Side-chain changes in an antibody Fv modelled against Pucciniales DMC1

A surface that places carboxylates, amides and lysines beside small nonpolar patches poses a chemical problem: a binder must cover the nonpolar atoms while replacing the water it strips from the polar ones. The helices and loops considered here form such a surface. They belong to the meiotic recombination protein DMC1 from Pucciniales, and the sequence may represent a single domain. All structures are predictions, and every outcome is computed from their interfaces rather than measured.

Target sequence: MSADSETRFFTDVDALQDLGISAQDIKKLKEGGFATVKAVLTASRRQLANIKGISETKVEKIKDSASKLSGPSFKTG

Starting Fv (VH and VL): VH: EVQLVESGGGLVQPGGSLRLSCAASGFTLSNYRMHWVRQAPGKGLEWVAVVIPKIGLINYADSVKGRFTISADTSKNTAYLQMNSLRAEDTAVYYCSRDEYPSSGPSYYWGQGTLVTVSS VL: DIQMTQSPSSLSASVGDRVTITCRASQDIFEYLAWYQQKPGKAPKLLIYSADKLQSGVPSRFSGSRSGTDFTLTISSLQPEDFATYYCQQYGGSGGVTTFGQGTKVEIK

Predicted starting complex, target first:
């Protein structure tokens, strides 16, 4: 009930909007079958670059943003 | 059960300061977008500010930039709104809300609000 | 800044009427539009999110639709408990920035 609820708000790929990924690009990710932050993280850069309208530069930003969002509480304490 | 409880409202003179608190229970506040939304008497809803503690993101409405500071204390599971240089037009009921974006709709959980009156 | 223009500001209607309220965004917000109901002295209640998705527990007489940057809330058959003020909210801006429409007060005729 508790811990699973807390982590769910980062599951939807829409959350990348908070890190500057446009709503248009998020729609393209969903249409390409990448509906979650985890799916974006596990996808290869080639898989994401195959999405129509998603350039290699955008793939880099998208992967970096997904990493920041799902990660990383592994910082200096 | 999710609850949000605002406190810290009251009567203050123009130019004064108040700090509002939004105490959260039933969830970890740092994992959500937390908003302040205000409503002047007889008027509509006006968004004021957002904090997303996990990524350190903060944004404000233009009407309050430079005067208001939103923050969160994760050890107390509480969001704050520090309001400085208060003006008569800041008079409103102040709500905090938990943003359900992206998993569902934006603001489903709201507190009951706290009244701020800025008057001589 | 994304502006939301909501109309009408008020309307009078009878129980059983079909009610339509509109919001127009100043730029494309895709489907990121919500509708709220608010009664005096209470916090807003979420009705519709993602333009056309009904929030759990909300009666099916409420519906939302989108055409470009124009959004509509429809109440198919107005009930006594539906007399309230309604707000749209855009949430398609980055960084959690959001804007409410001005509100529509639905009054008994």
């Amino acid at each position: 009930m508790s811990a699973d609820s807390e982590t769910r708000f980062f599951t939807d790929v829409d959350a990348l909007q908070d890190l500057g990924i446009s709503a248009q690009d998020i729609k393209k990710l969903k249409e390409g079958g990448f509906a979650t932050v985890k799916a974006v993280l596990t996808a290869s850069r080639r898989q994401l670059a195959n999405i129509k309208g998603i350039s290699e530069t955008k793939v880099e930003k998208i992967k970096d943003s997904a990493s920041k969002l799902s990660g990383p509480s592994f910082k200096t304490g | 059960e999710v609850q949000l409880v605002e406190s810290g409202g009251g009567l203050v003179q123009p130019g004064g300061s108040l700090r509002l608190s939004c105490a959260a229970s039933g969830f970890t506040l740092s994992n959500y977008r937390m908003h302040w939304v205000r409503q002047a008497p007889g008027k509509g809803l006006e968004w004021v500010a957002v904090v997303i503690p996990k990524i350190g993101l903060i944004n404000y409405a233009d009407s309050v930039k430079g005067r208001f500071t939103i923050s969160a204390d994760t050890s107390k599971n509480t969001a704050y709104l520090q309001m400085n240089s208060l003006r008569a037009e800041d008079t409103a009921v102040y709500y905090c809300s938990r943003d359900e974006y992206p998993s569902s709709g934006p603001s489903y959980y709201w507190g009951q609000g706290t009244l701020v009156t800025v008057s001589s | 800044d994304i502006q939301m223009t909501q109309s009408p500001s008020s309307l009078s209607a009878s129980v059983g009427d079909r009610v339509t309220i509109t919001c127009r965004a100043s730029q494309d917000i895709f489907e990121y539009l919500a509708w709220y109901q608010q009664k005096p002295g209470k916090a807003p209640k979420l009705l519709i999110y993602s333009a056309d998705k009904l929030q759990s527990g909300v009666p099916s007489r409420f519906s939302g639709s989108r055409s470009g940057t124009d959004f509509t809330l429809t109440i198919s058959s107005l009930q006594p408990e539906d007399f309230a003020t309604y707000y749209c909210q855009q949430y398609g801006g980055s960084g959690g920035v959001t804007t409410f429409g001005q509100g529509t007060k639905v009054e008994i005729k």

Numbering is sequential along each chain and follows no antibody scheme. Binder residues are marked VH or VL. Each variant is built on, and compared with, the best design so far, called the incumbent.

The first variant is VH K54→Y / VL Y32→R. In CDR-H2, the lysine only grazes target L69 and G71, while in CDR-L1 the tyrosine hydrogen-bonds to target D14 and lies against D14 and A23. The pair is predicted to be neutral, and the starting design stays. In a shifted pose, VH Y54 rests on target R8 and L69 and hydrogen-bonds to D18, and VL R32 forms a salt bridge with target D14 and a hydrogen bond to Q17. CDR-L3 also gains backbone hydrogen bonds to target Q17 and D18. These additions bring no net gain, perhaps because polar bonds must repay the cost of displacing water.

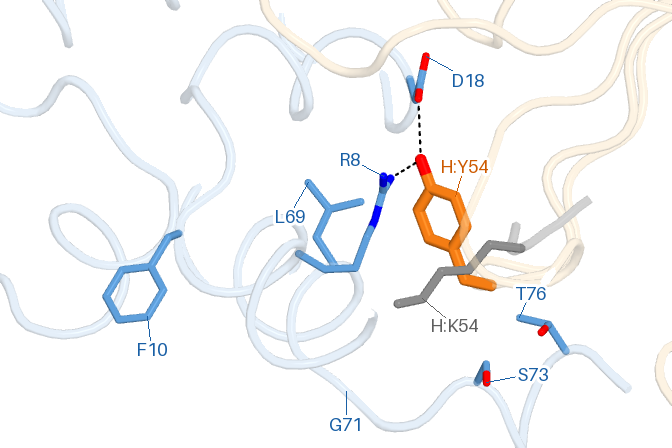
VH K54→Y near target R8, D18 and L69, with the old side chain in gray, the new one in orange and target residues in blue. The close-ups each come from a single predicted structure, whose polar contacts are dashed; some don't hold up in repeat predictions, and the text doesn't count them.

VH T28→P alters a CDR-H1 residue that has no steady contact with the target. The variant scores about level with the incumbent and is not kept. It yields no confident pose, however, so this is weak evidence that proline is tolerated.

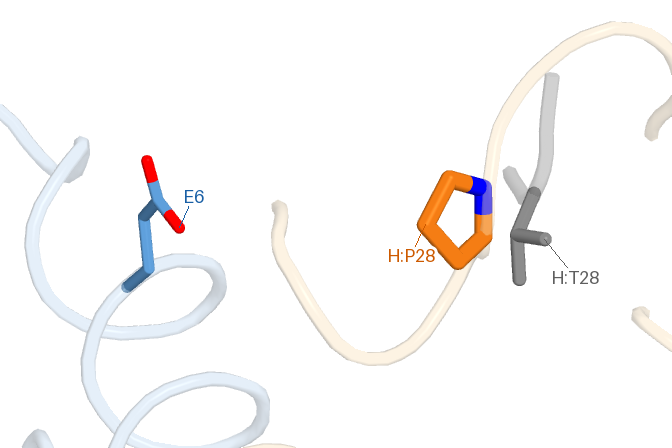
VH T28→P, shown with target E6.

VH R33→K exchanges one cation for another in CDR-H1, where the arginine forms a salt bridge with target D18. The mutation is predicted to weaken binding, and the complex cannot be modelled with confidence. Charge alone seems insufficient, possibly because lysine lacks the flat guanidinium group that can meet both oxygens of a carboxylate.

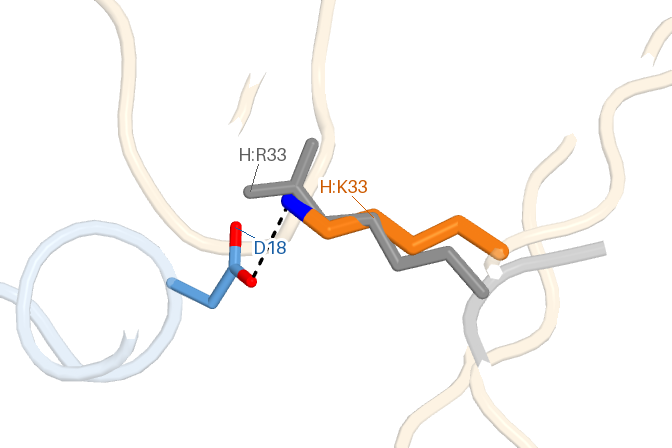
VH R33→K, shown with target D18.

VH Y101→V replaces a CDR-H3 tyrosine that lies on target D14 and hydrogen-bonds to its backbone and to Q17. Predicted binding is essentially unchanged, and the tyrosine stays. The valine merely brushes target F9, so the tyrosine's contacts appear dispensable despite looking substantial.

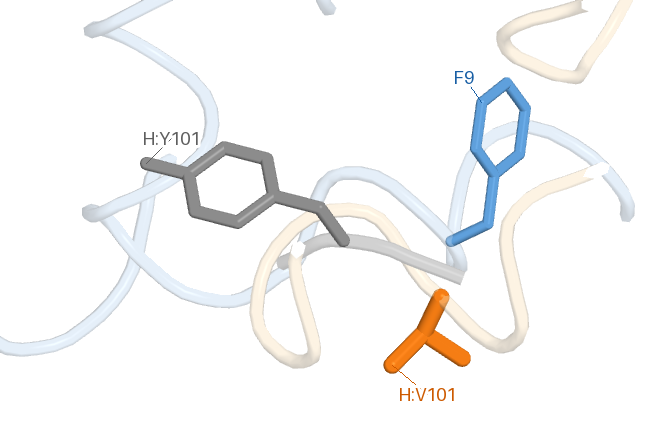
VH Y101→V near target F9, with the old binder laid onto the new pose.

VL G95→L adds a side chain in CDR-L3, where the glycine makes only glancing contact with target Q17 and D18. This is predicted to be beneficial, and the variant becomes the incumbent. The pose shifts, letting the leucine cover target L19 and G20 while its backbone hydrogen-bonds to that of Q17. VL S94 also settles on target G20, although VH P102 leaves target A15. The gain plausibly comes from burying nonpolar surface where the target helix turns into a loop.

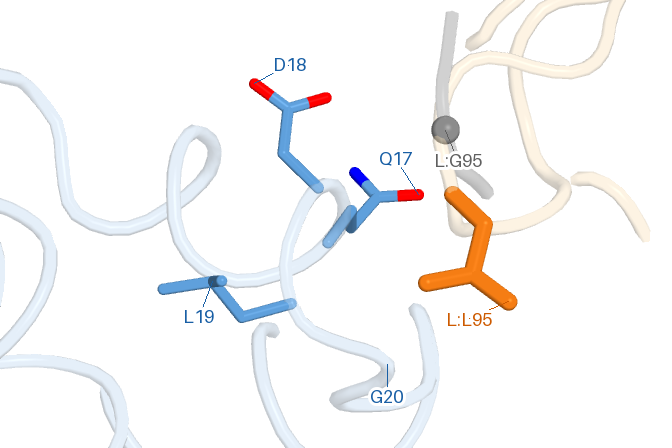
VL G95→L beside target Q17, D18, L19 and G20.

VL Y32→F removes just the hydroxyl from the ring that hydrogen-bonds to target D14 and contacts D14 and A23. The variant is predicted to bind far worse, and no reliable pose emerges. A likely reason is that the ring still crowds the carboxylate but no longer offers it a donor. Arginine, present here in the neutral first variant, can also donate to that group.

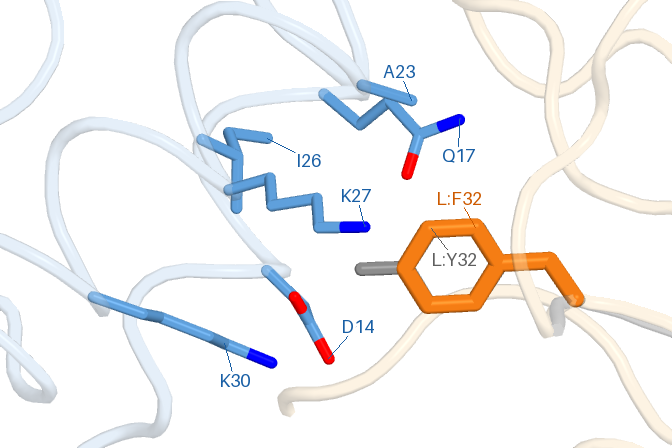
VL Y32→F with target D14, Q17, A23 and K27.

VH L57→Y / VH Y101→R changes a CDR-H2 leucine that rests on target D18 and a tyrosine that, in the current incumbent, has no steady target contact. The combination is computed to be strongly unfavorable. No confident structure is available, and the loss cannot be assigned to either the larger ring or the added charge.

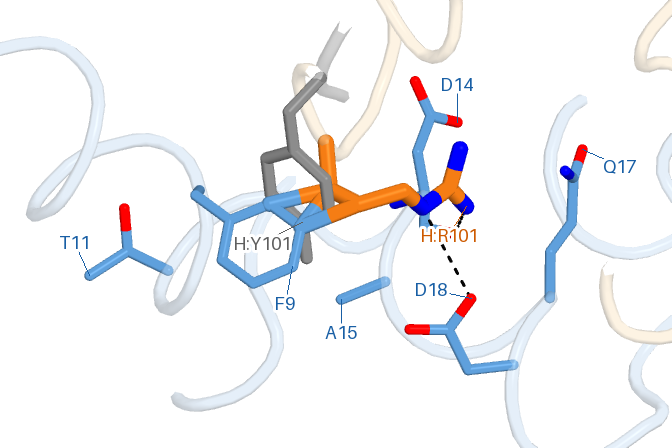
VH Y101→R with target F9, D14, Q17 and D18.

VL Y32→R / VL G96→L replaces the tyrosine bonded to target D14 and lying on A23, along with a CDR-L3 glycine that skims target D18. It scores far below the incumbent and gives no dependable pose. The same arginine appeared earlier without a net penalty, so leucine may crowd the loop or deny it a shape that needs glycine. The arginine could equally fit poorly in the pose adopted with VL L95.

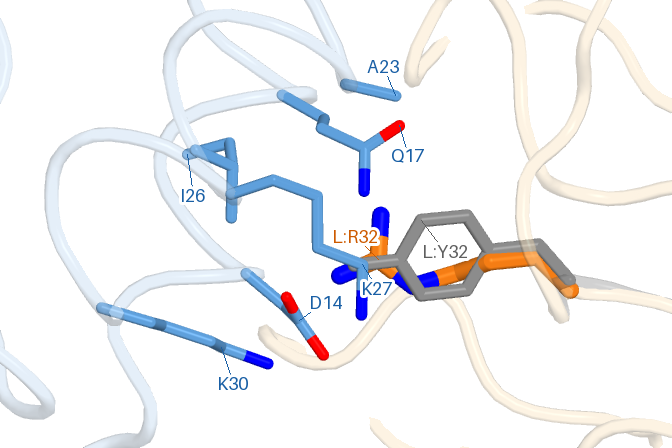
VL Y32→R near target D14, Q17 and A23, with the variant laid onto the earlier design's pose.

VH L57→I / VL G93→S modifies the leucine lying on target D18 and a CDR-L3 glycine in slight contact with target Q17. Together the mutations are predicted to strengthen binding, and both are carried forward. The isoleucine only grazes target D18 and L19, and the serine is still marginal to Q17, so contacts do not explain the gain. Either mutation might help shape its loop, but neither is tested alone.

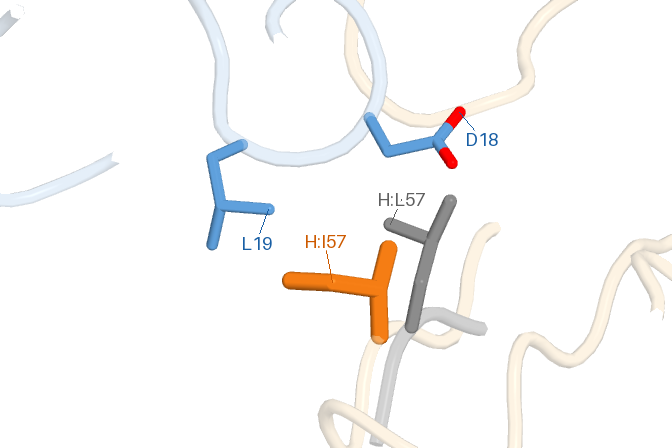
VH L57→I beside target D18 and L19.

VL L95→S puts a small polar residue in place of the leucine that covers target L19 and G20 and shares a backbone hydrogen bond with Q17. The change is predicted to be strongly deleterious. Serine keeps that bond and adds another to the backbone of target D18, but the nonpolar contacts vanish. As the pose shifts, VL S94 loses target G20 and VL F30 loses target K27. Since glycine also scores below leucine, the value of this position probably lies in its hydrophobic side chain.

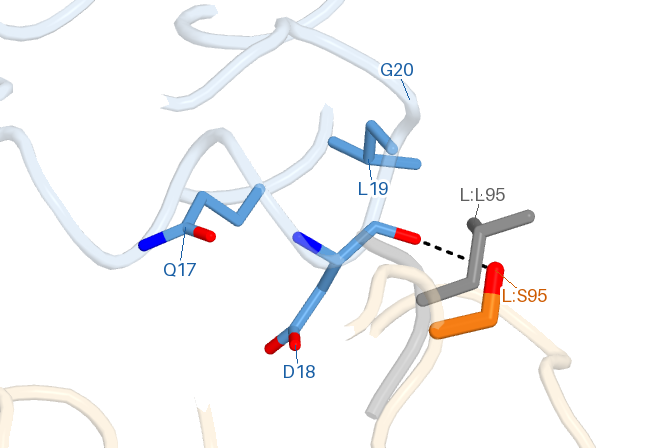
VL L95→S beside target Q17, D18, L19 and G20.

VL E31→S removes a CDR-L1 carboxylate that forms a salt bridge with target K27. Binding is predicted to weaken. The serine makes no steady contact, and new packing and hydrogen bonding between VL Y32 and target Q17 do not compensate. The charge pair thus appears useful, and serine has neither the reach nor the charge to replace it.

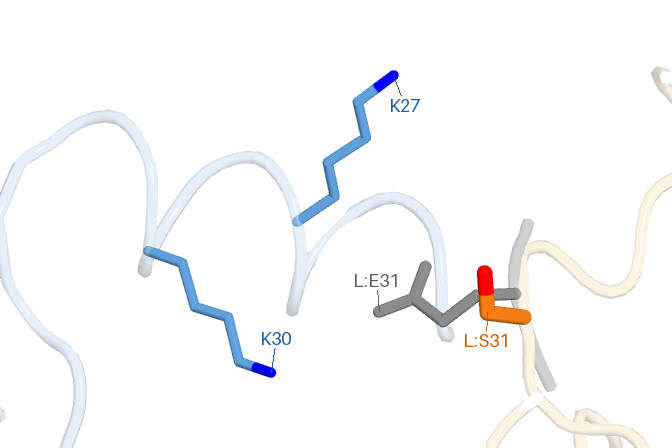
VL E31→S with target K27 and K30.

VL F30→W / VL S94→K enlarges a CDR-L1 ring that lies across target A23, Q24 and K27, and lengthens the residue resting on target G20. The variant scores below the incumbent. Tryptophan touches the same residues as phenylalanine, while the lysine extends over target G20, I21 and S22 and brings its charge close to target K61. Repulsion is a plausible cause, though a cost from the larger ring cannot be excluded.

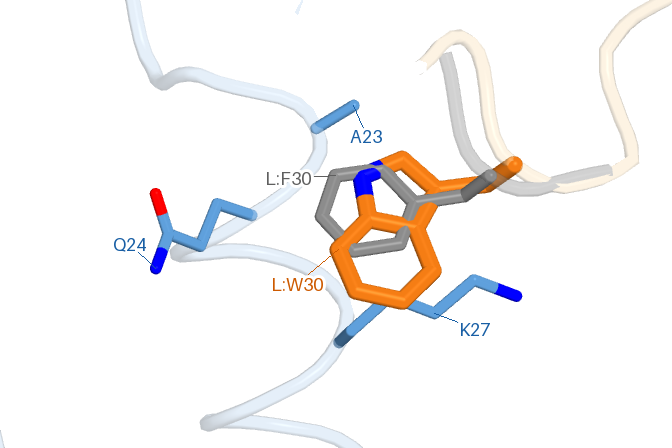
VL F30→W against target A23, Q24 and K27.

VH R33→N substitutes a short, neutral amide for the arginine that both lies against target D18 and forms a salt bridge with it. This is computed to be unfavorable. Asparagine hydrogen-bonds to the same aspartate, and other VH residues gain contacts with target R8, F9 and D12, without making up the difference. Taken with the lysine result, this suggests that the site favors arginine's combination of charge, reach and geometry.

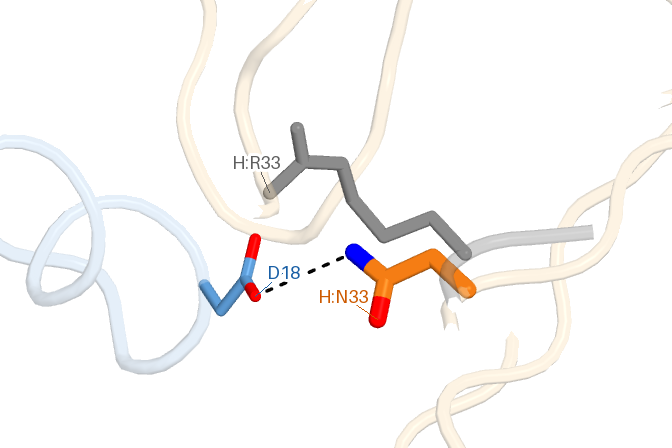
VH R33→N, shown with target D18.

VL S93→Q lengthens a side chain that only brushes target Q17. The variant is predicted to bind worse. Glutamine makes similarly slight contact, while VL S94 gains packing on target Q17 and VH P102 on target D12. The contacts offer no clear explanation for the loss.

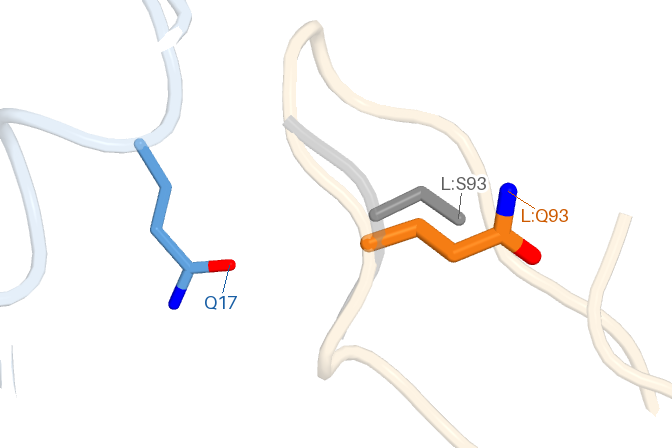
VL S93→Q, shown with target Q17.

VH S104→P introduces a ring into CDR-H3 at a serine that scarcely reaches target D14. The variant scores above the incumbent and replaces it. In a shifted pose, the proline sits against target D14 and Q17, and VH P102 regains target A15. Proline probably helps by presenting a compact surface to the helix, and it may also hold the loop in a suitable shape.

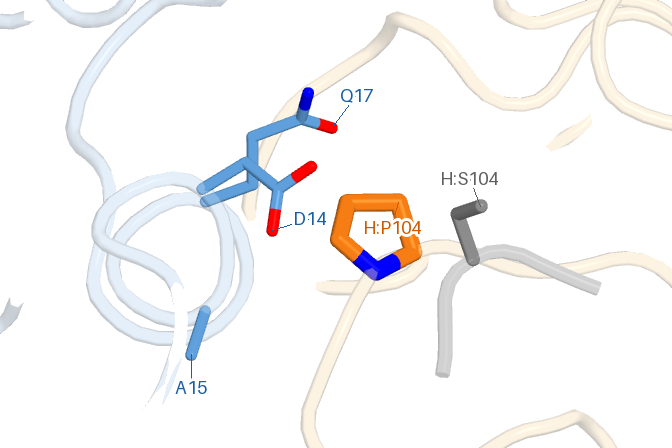
VH S104→P near target D14, A15 and Q17, with the old binder laid onto the new pose.

VH I57→D places a carboxylate where the isoleucine lightly touches target D18. It is predicted to weaken binding sharply, and no confident pose is found. Repulsion between the two aspartates is the likely cause, which would show how much even a marginal position can cost.

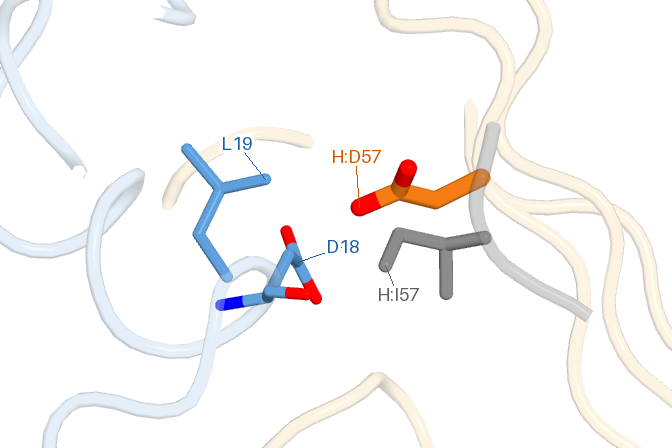
VH I57→D beside target D18 and L19.

VH T28→Y / VH P104→N changes a threonine with no steady target contact and the proline lying on target D14 and Q17. The pair scores far below the incumbent. The pose shifts, with the tyrosine reaching target A3 and the asparagine resting on target A15, which VH P102 no longer contacts. Losing the proline's fit would agree with the preceding gain at that position, but the tyrosine may contribute too.

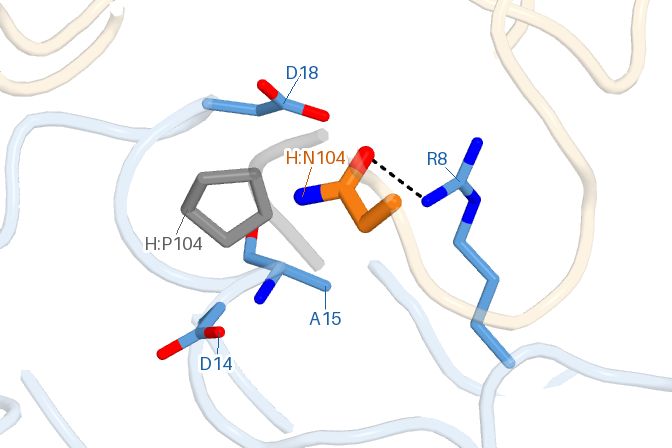
VH P104→N near target D14, A15 and D18, with the old binder laid onto the new pose.

VH K54→N / VL Y91→Q alters a lysine that now lacks steady target contact and a CDR-L3 tyrosine that grazes target Q17. The combination is predicted to be deleterious. Neither new residue engages the target any more than the old one did. VH Y101 gains target R8 and VH S103 hydrogen-bonds to target D18, but VH P102 loses target A15 and VH P104 loses target Q17. The effect may therefore be indirect, through the seating of CDR-H3, and cannot be traced to one mutation.

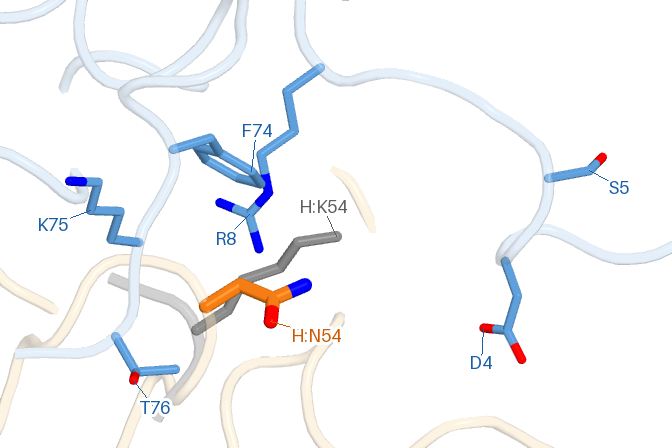
VH K54→N with target D4, S5, R8 and F74.

The best design overall carries VH L57→I / VH S104→P / VL G93→S / VL G95→L. It is predicted to bind far better than the starting Fv, and its interface is modelled with confidence.

Final Fv: VH: EVQLVESGGGLVQPGGSLRLSCAASGFTLSNYRMHWVRQAPGKGLEWVAVVIPKIGIINYADSVKGRFTISADTSKNTAYLQMNSLRAEDTAVYYCSRDEYPSPGPSYYWGQGTLVTVSS VL: DIQMTQSPSSLSASVGDRVTITCRASQDIFEYLAWYQQKPGKAPKLLIYSADKLQSGVPSRFSGSRSGTDFTLTISSLQPEDFATYYCQQYGSSLGVTTFGQGTKVEIK

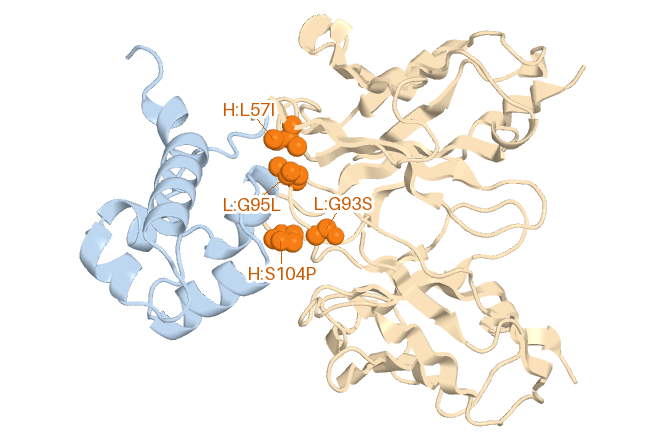
The final complex, with the target in pale blue, the binder in pale orange and side chains that differ from the start as orange spheres.

The predictions favor a binder that supplies specific partners for the target's charges and fits closely around them. Target D18 is best served by arginine at VH 33, with VH I52 and VH I55 packed alongside. Target D14 appears to need a hydrogen-bond donor, provided by VL Y32 and joined in the final model by VH S103. Target K27 favors the carboxylate of VL E31, next to VL F30, whose ring spans target A23, Q24 and K27. Among the nonpolar contacts, the best supported are leucine at VL 95, over target L19 and G20, and proline at VH 104, against target D14 and Q17. VH P102 extends that surface to target T11 and A15.

The same predictions argue against an acid at VH 57 near target D18, a ring without a donor at VL 32, lysine or asparagine at VH 33, serine at VL 31 or VL 95, and glutamine at VL 93. Positive charge at VL 94, near target K61, and bulk at VL 96 are also suspect, although each is seen only alongside another mutation. Extra hydrogen bonds alone are a poor guide here, since several variants gain them without any predicted improvement.